# Side-chain swaps in a nanobody against a Pectinatus phage protein

A helical surface that mixes tyrosine rings and aliphatic side chains with glutamates poses a double problem: a binder must cover the nonpolar groups closely while leaving the polar ones with partners or with water. Here that surface belongs to a putative phage protein from Pectinatus, predicted to act in DNA packaging, and the binder is a nanobody.

Target sequence, possibly a single domain: MIVEITETKTYLRVDGDYDDALIKGLMLAGQEICLGILRVEESEADAKNEQLRTAIFYAVSYLYEHREEADHAALVRTLKALLSSIRKEAF

Starting nanobody: QVQLVESGGGLVQAGDSLRLSCAASGRTSDIGLLGWFRQAPGKERERVASIFVRTGSTDYADSVKGRFTISRDNAKRTLYLQMNTLKPEDTAVYYCAAFTRSAEIYWGQGTQVTVSS

Co-folded model of the target and the binder:
């Protein structure tokens, strides 16, 4: 996984462990959307790339707040803007 | 719903500093992430810096790290970009962007920054 749960919980301002299973699921979902936009596999991604990490945190935050009412197309549009200009070789 | 207006661009020489401002108006309480992007002629728009509203966490493109600082003044609803040690490669139209907690994007019209050697 590109991001770690502890740092993700900091971005979400979640202090306890109660939601850990939910948050891990959302981290995977957010990561897969971002990697899909970039058209790369996880093994090809640079986990230290701040632009990719910001996009994943934004995605997880959105999904955490909207869950069943999430607008996937809207989320993809925002993530495409955040991931603009990332090239495969920059990973 | 959100209107963004950039200012502070101009023509400067290499090594100079500039501070860009982005005044936000309208329904600003829903903004989750604010950012500066830039687009040089013939290139794609690229992210320069961003800041999460809730946490204050920032990130920067490698090309500007250590030279640029993103910040905000909540009372004035203004996002800033302090640009130090400017290089000709920083020449671009700079855009302010707001990403809402509802997955919406708002862009400003841009402000030109030109750095001559």
């Amino acid at each position: 996984m590109i991001v770690e749960i502890t740092e993700t919980k900091t971005y979400l301002r979640v202090d306890g462990d109660y939601d850990d299973a939910l948050i891990k699921g959302l981290m995977l979902a957010g990561q897969e959307i971002c990697l899909g936009i970039l058209r790369v596999e996880e093994s090809e991604a640079d986990a230290k790339n701040e632009q990719l990490r910001t996009a994943i945190f934004y995605a997880v935050s959105y999904l955490y707040e909207h869950r069943e009412e999430a607008d996937h197309a809207a989320l993809v549009r925002t993530l495409k803007a955040l991931l603009s200009s990332i090239r495969k070789e920059a990973f | 719903q959100v209107q963004l207006v950039e200012s502070g661009g101009g023509l400067v020489q290499a090594g100079d500093s500039l501070r860009l401002s982005c005044a936000a108006s309208g329904r600003t309480s829903d903004i989750g992430l604010l950012g500066w992007f830039r687009q040089a002629p013939g290139k794609e728009r690229e992210r320069v810096a961003s800041i999460f509203v809730r946490t204050g966490s920032t990130d920067y493109a490698d090309s500007v790290k250590g030279r640029f600082t993103i910040s905000r003044d909540n009372a004035k609803r203004t996002l800033y970009l302090q640009m130090n040690t400017l290089k000709p490669e920083d020449t671009a139209v700079y855009y302010c962007a707001a990403f809402t907690r509802s997955a919406e994007i708002y862009w400003g019209q841009g402000t030109q920054v030109t750095v001559s050697s």

Every structure and every effect on binding described here comes from calculation, with no experiment behind it. Numbering runs sequentially along each chain and follows no antibody scheme. Each round makes a swap in the current lead, the best design so far, and is judged against it.

## Round 1: valine in place of Thr55

Binder Thr55, in CDR2, rests against target Tyr11. Valine is favored by the calculation and enters the current lead. It keeps that contact, and binder Ser57 gains a hydrogen bond to the same tyrosine, although binder Leu33 leaves target Tyr58 and binder Arg54 loses its hydrogen bonds to target Leu12 and Arg13. A methyl group may suit the neighboring ring better than a hydroxyl.

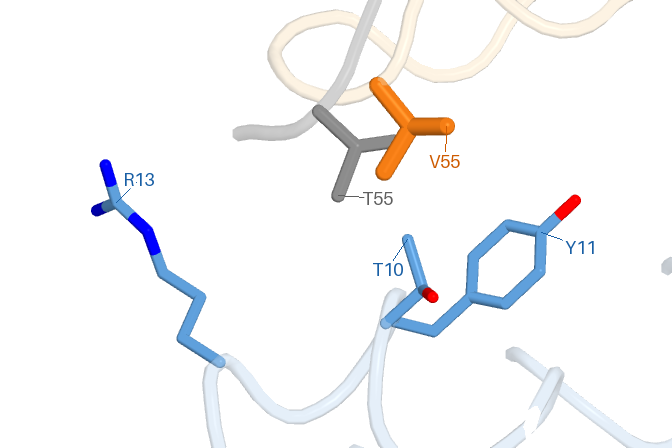
Valine (orange) in place of Thr55 (gray), with target Thr10, Tyr11 and Arg13 in blue. Only one of the repeated predictions is pictured each time, with dashes for its possible hydrogen bonds; the text follows the consensus of the predictions, so the two can differ.

## Round 2: isoleucine in place of Thr100

In the binder's CDR3, Thr100 hydrogen-bonds through its backbone to target Tyr58. With isoleucine, the modelled interface deteriorates sharply. That bond survives, the backbone of binder Ala103 gains one to target Thr78, and binder Arg47 loses contact with target Thr54. These changes do not explain so large a setback.

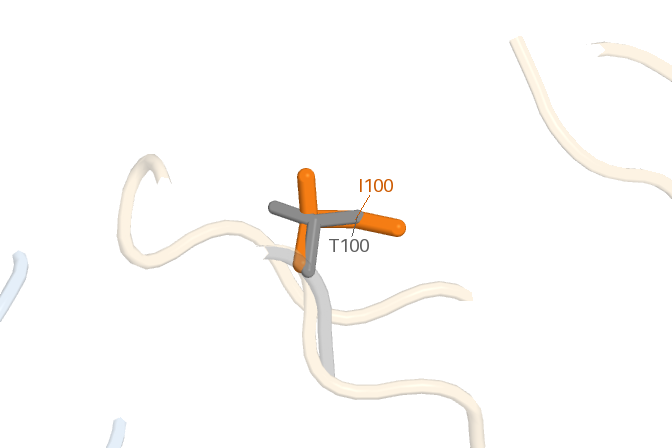
Isoleucine in place of binder Thr100, with no target residue near enough to draw.

## Round 3: glycine in place of Ser57

Binder Ser57, in CDR2, forms a hydrogen bond with target Tyr11. The calculation strongly disfavors glycine, which only grazes the tyrosine. Binder Leu33 regains target Tyr58, but the missing hydrogen bond, and perhaps a looser loop, probably outweigh that.

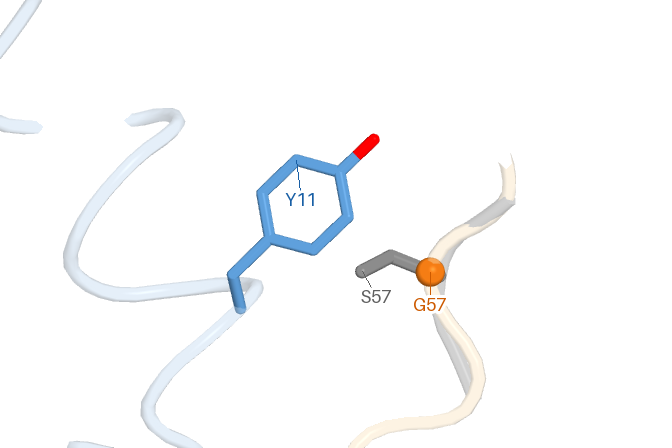
Glycine in place of Ser57 beside target Tyr11, with the earlier binder superimposed on the new pose.

## Round 4: glycine in place of Asp59

Binder Asp59, also in CDR2, touches target Glu50 and hydrogen-bonds to target Gln51 and Thr54. The modelled interface fares about the same with glycine, and the current lead keeps aspartate. Glycine makes little contact, while binder Arg47 trades interactions with target Gln51 and Thr54 for a salt bridge to target Glu50. Removing an acid next to that glutamate may offset the lost bonds.

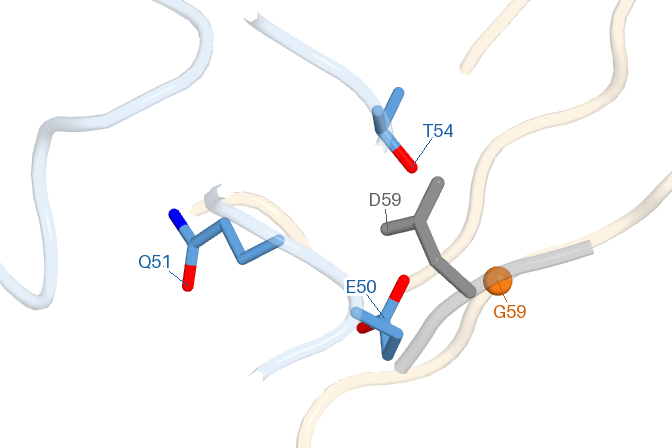
Glycine in place of Asp59, with target Glu50, Gln51 and Thr54.

## Round 5: serine in place of Arg101

From CDR3, binder Arg101 makes a salt bridge to target Glu65 and a backbone hydrogen bond to target His66. Serine is disfavored by the calculation. The backbone bond remains, so the loss of the charge pair is the likely cost.

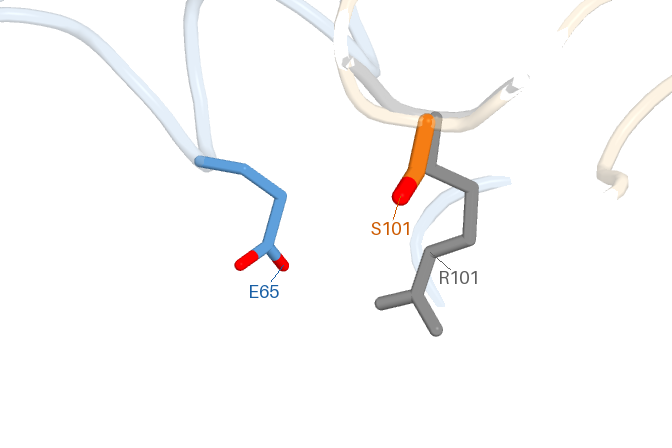
Serine in place of Arg101, with target Glu65.

## Round 6: leucine in place of Phe99

Binder Phe99, in CDR3, sits among target Tyr58, Thr78, Ala81 and Leu82. The modelled interface deteriorates greatly with leucine, and the nanobody can no longer be placed reliably. Leucine is hydrophobic but may lack the reach and flat face to cover this patch.

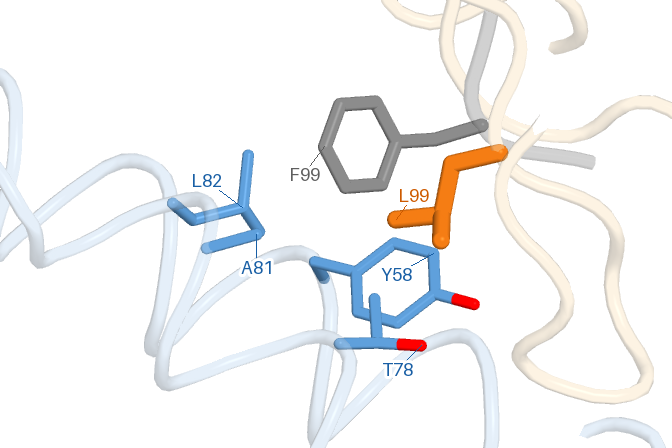
Leucine in place of Phe99, with target Tyr58, Thr78, Ala81 and Leu82.

## Round 7: serine in place of Phe52

The ring of binder Phe52, in CDR2, lies against target Tyr11, Thr54 and Phe57. Serine is heavily disfavored, and the calculation yields no dependable arrangement of the complex. A small polar side chain would presumably leave the target's rings uncovered.

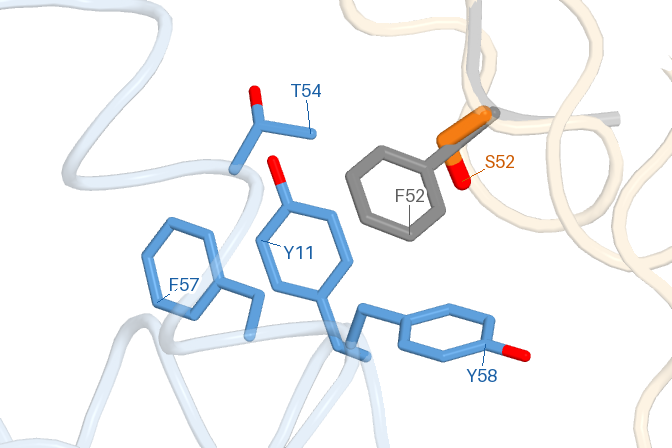
Serine in place of Phe52, overlaid on the earlier pose with target Tyr11, Thr54, Phe57 and Tyr58.

## Round 8: tyrosine in place of Phe99

This swap adds a hydroxyl to the binder ring that contacts target Tyr58, Thr78, Ala81 and Leu82. The calculation disfavors it by a wide margin, leaving the binding geometry uncertain. The largely nonpolar patch may offer the hydroxyl neither room nor a suitable partner.

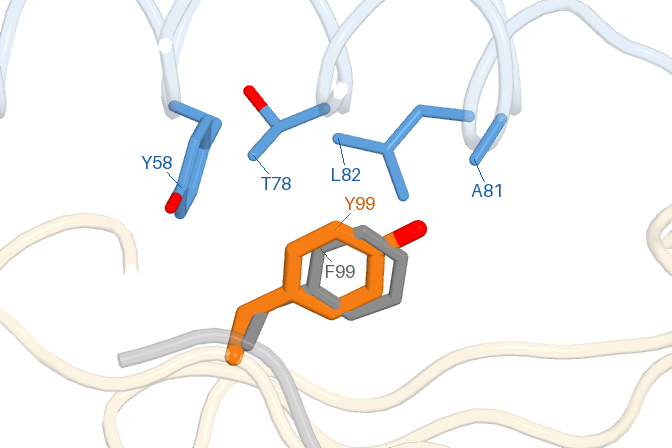
Tyrosine in place of Phe99, overlaid on the earlier pose with target Tyr58, Thr78, Ala81 and Leu82.

## Round 9: phenylalanine in place of Ile105

Binder Ile105, in CDR3, leans on target Arg77 and Thr78. With phenylalanine, the modelled interface deteriorates severely. No trustworthy pose emerges, so crowding of the target helix by the larger ring is only a possible explanation.

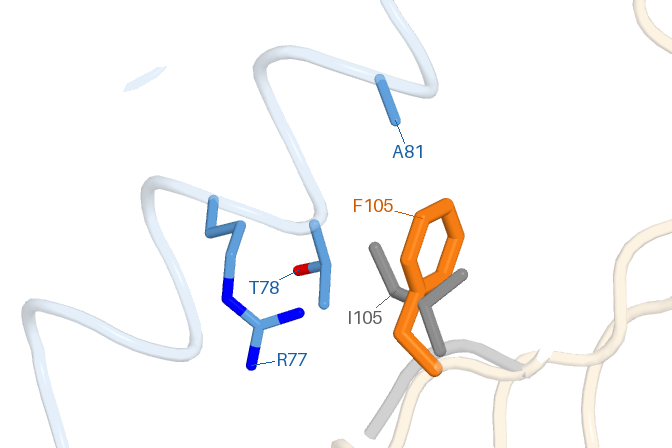
Phenylalanine in place of Ile105, overlaid on the earlier pose with target Arg77, Thr78 and Ala81.

## Round 10: leucine in place of Phe52

An aliphatic side chain replaces the binder ring that meets target Tyr11, Thr54 and Phe57. The swap is strongly disfavored by the calculation. Leucine reaches target Tyr11 and Thr54 but misses Phe57, and binder Ser57 loses its hydrogen bond. Spanning this aromatic cluster seems to take a ring.

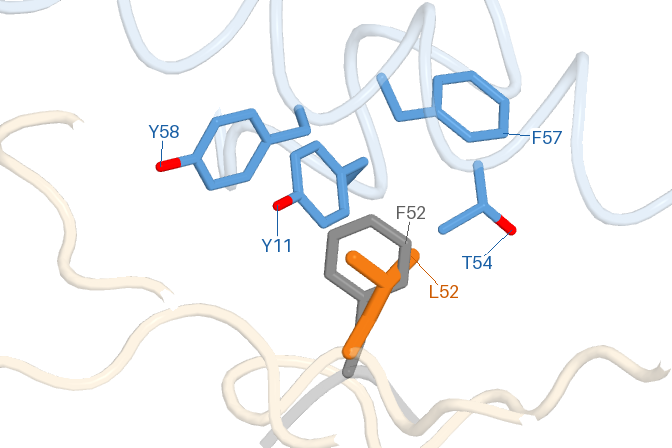
Leucine in place of Phe52, with target Tyr11, Thr54, Phe57 and Tyr58.

## Round 11: methionine in place of Thr100

Binder Thr100, whose backbone bonds to target Tyr58, receives a long, flexible side chain. The modelled interface deteriorates. The bond persists, but others lapse, including that between binder Asp59 and target Gln51. Since isoleucine is also disfavored, the small, polar threonine may help shape CDR3, though the contacts do not establish this.

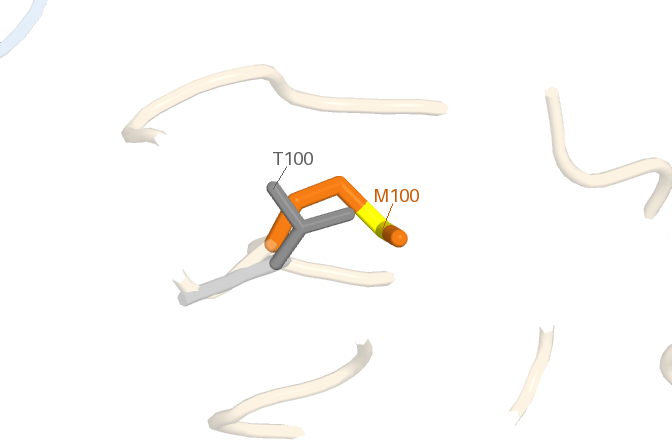
Methionine in place of binder Thr100, with no target residue close enough to show.

## Round 12: glutamate in place of Phe99

Here an acid replaces the binder ring lying against target Tyr58, Thr78, Ala81 and Leu82. The calculation heavily disfavors it and cannot settle on a reliable complex. Burying a carboxylate there would probably strip it of water with no countercharge in return.

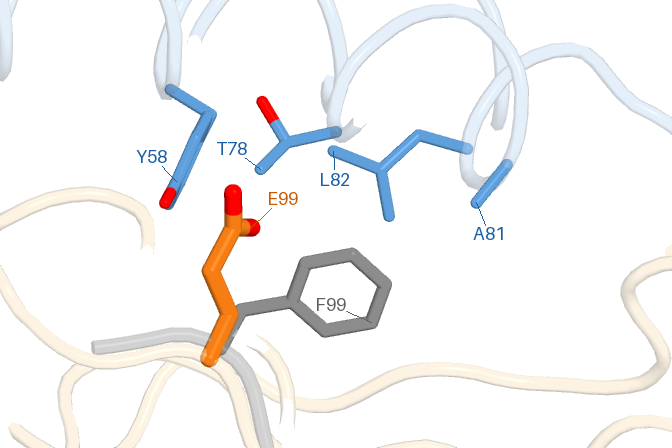
Glutamate in place of Phe99, overlaid on the earlier pose with target Tyr58, Thr78, Ala81 and Leu82.

## Round 13: tyrosine in place of Leu33

In the current lead, CDR1 residue Leu33 touches target Thr54 and Leu82. The modelled interface deteriorates markedly with tyrosine. The ring keeps both contacts and adds target Tyr58, and binder Arg54 gains a salt bridge to target Glu65, but binder Arg47 and Phe52 lose target Thr54. The extra bulk may strain the surrounding packing.

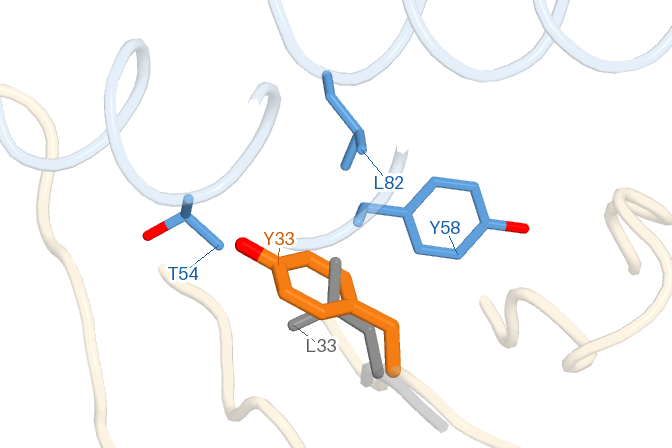
Tyrosine in place of Leu33, with target Thr54, Tyr58 and Leu82.

## Round 14: isoleucine in place of Leu33

Binder Leu33, against target Thr54 and Leu82, is exchanged for its isomer. The modelled interface improves, and isoleucine joins Val55 in the current lead. It keeps target Leu82 and trades Thr54 for Tyr58, while binder Arg54 gains hydrogen bonds to target Tyr11 and Arg13 and a salt bridge to target Glu65. Tyrosine produces most of the same changes, so the advantage more plausibly lies in isoleucine's compact shape.

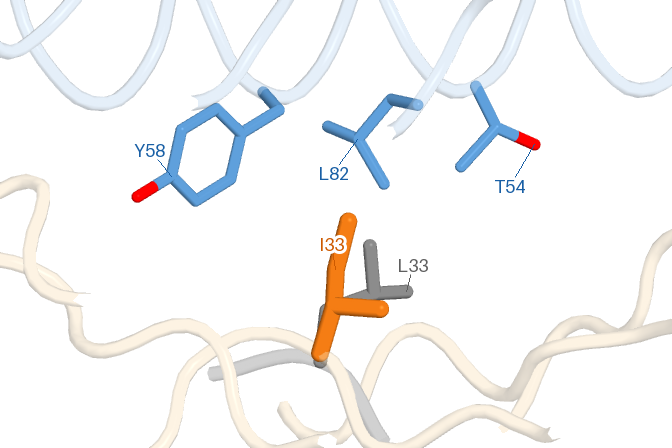
Isoleucine in place of Leu33, with target Thr54, Tyr58 and Leu82.

## Round 15: glycine in place of Ser102

Binder Ser102, in CDR3, only brushes target Tyr62 and His66. The calculation has no clear preference, and serine stays. Glycine is just as peripheral, suggesting that this side chain contributes little.

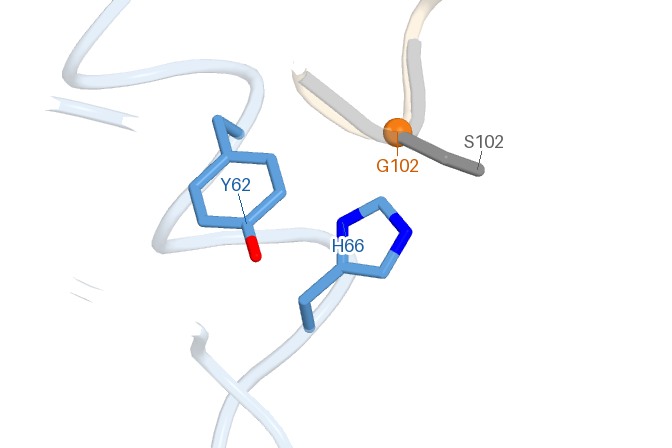
Glycine in place of Ser102, with target Tyr62 and His66.

## Round 16: tyrosine in place of Phe52

Binder Phe52 now contacts target Tyr11, Phe57 and Tyr58. With tyrosine, the modelled interface holds roughly level, and the current lead retains phenylalanine. The new ring meets the same partners, consistent with a site that needs an aromatic side chain and can accommodate a hydroxyl.

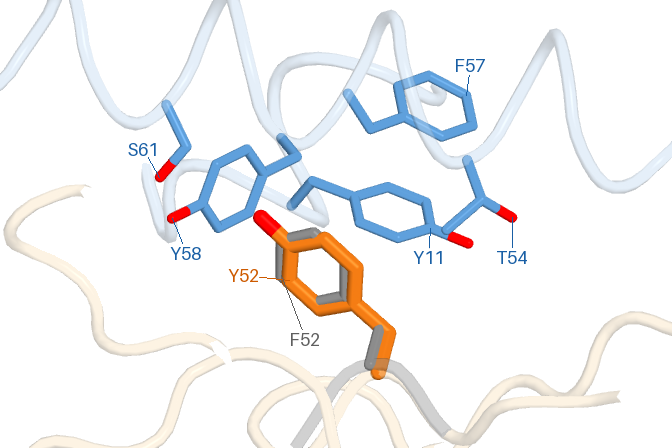
Tyrosine in place of Phe52, with target Tyr11, Thr54, Phe57, Tyr58 and Ser61.

## The design with valine in place of Thr55 and isoleucine in place of Leu33

The best design overall carries these two swaps. The calculation strongly favors it over the starting nanobody and predicts its interface with confidence.

Final nanobody: QVQLVESGGGLVQAGDSLRLSCAASGRTSDIGILGWFRQAPGKERERVASIFVRVGSTDYADSVKGRFTISRDNAKRTLYLQMNTLKPEDTAVYYCAAFTRSAEIYWGQGTQVTVSS

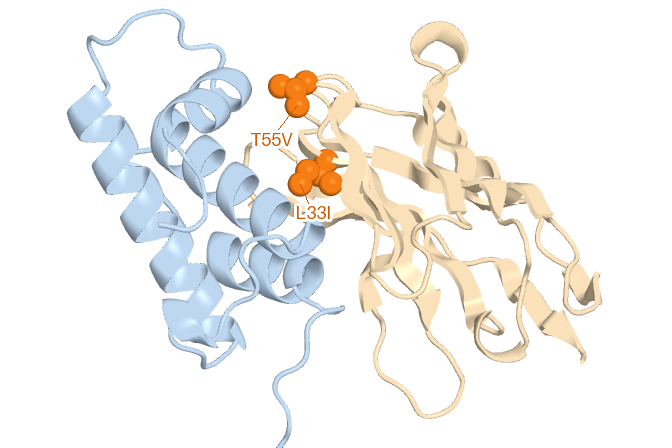
The whole final complex, with the target pale blue, the binder pale orange, and binder Ile33 and Val55 side chains as orange spheres.

## What this target wants from a binder

The predictions favor aromatic anchors at binder positions 99 and 52. On the patch formed by target Tyr58, Thr78, Ala81 and Leu82, binder Phe99 is far preferable to leucine, tyrosine or glutamate. Binder position 52, facing target Tyr11, Phe57 and Tyr58, accepts phenylalanine or tyrosine.

Around these rings, the calculation prefers the compact, branched side chains of binder Ile33, Val55 and Ile105. It also favors keeping binder Ser57 bonded to target Tyr11, binder Arg101 paired with target Glu65, and threonine at binder position 100. Binder positions 59 and 102 each tolerate glycine without gain.

For predicted binding, the binder swaps to avoid are those that remove either anchoring ring, put a bulky ring at 33 or 105, place a larger hydrophobic residue at 100, or give up the polar side-chain contacts at 57 and 101.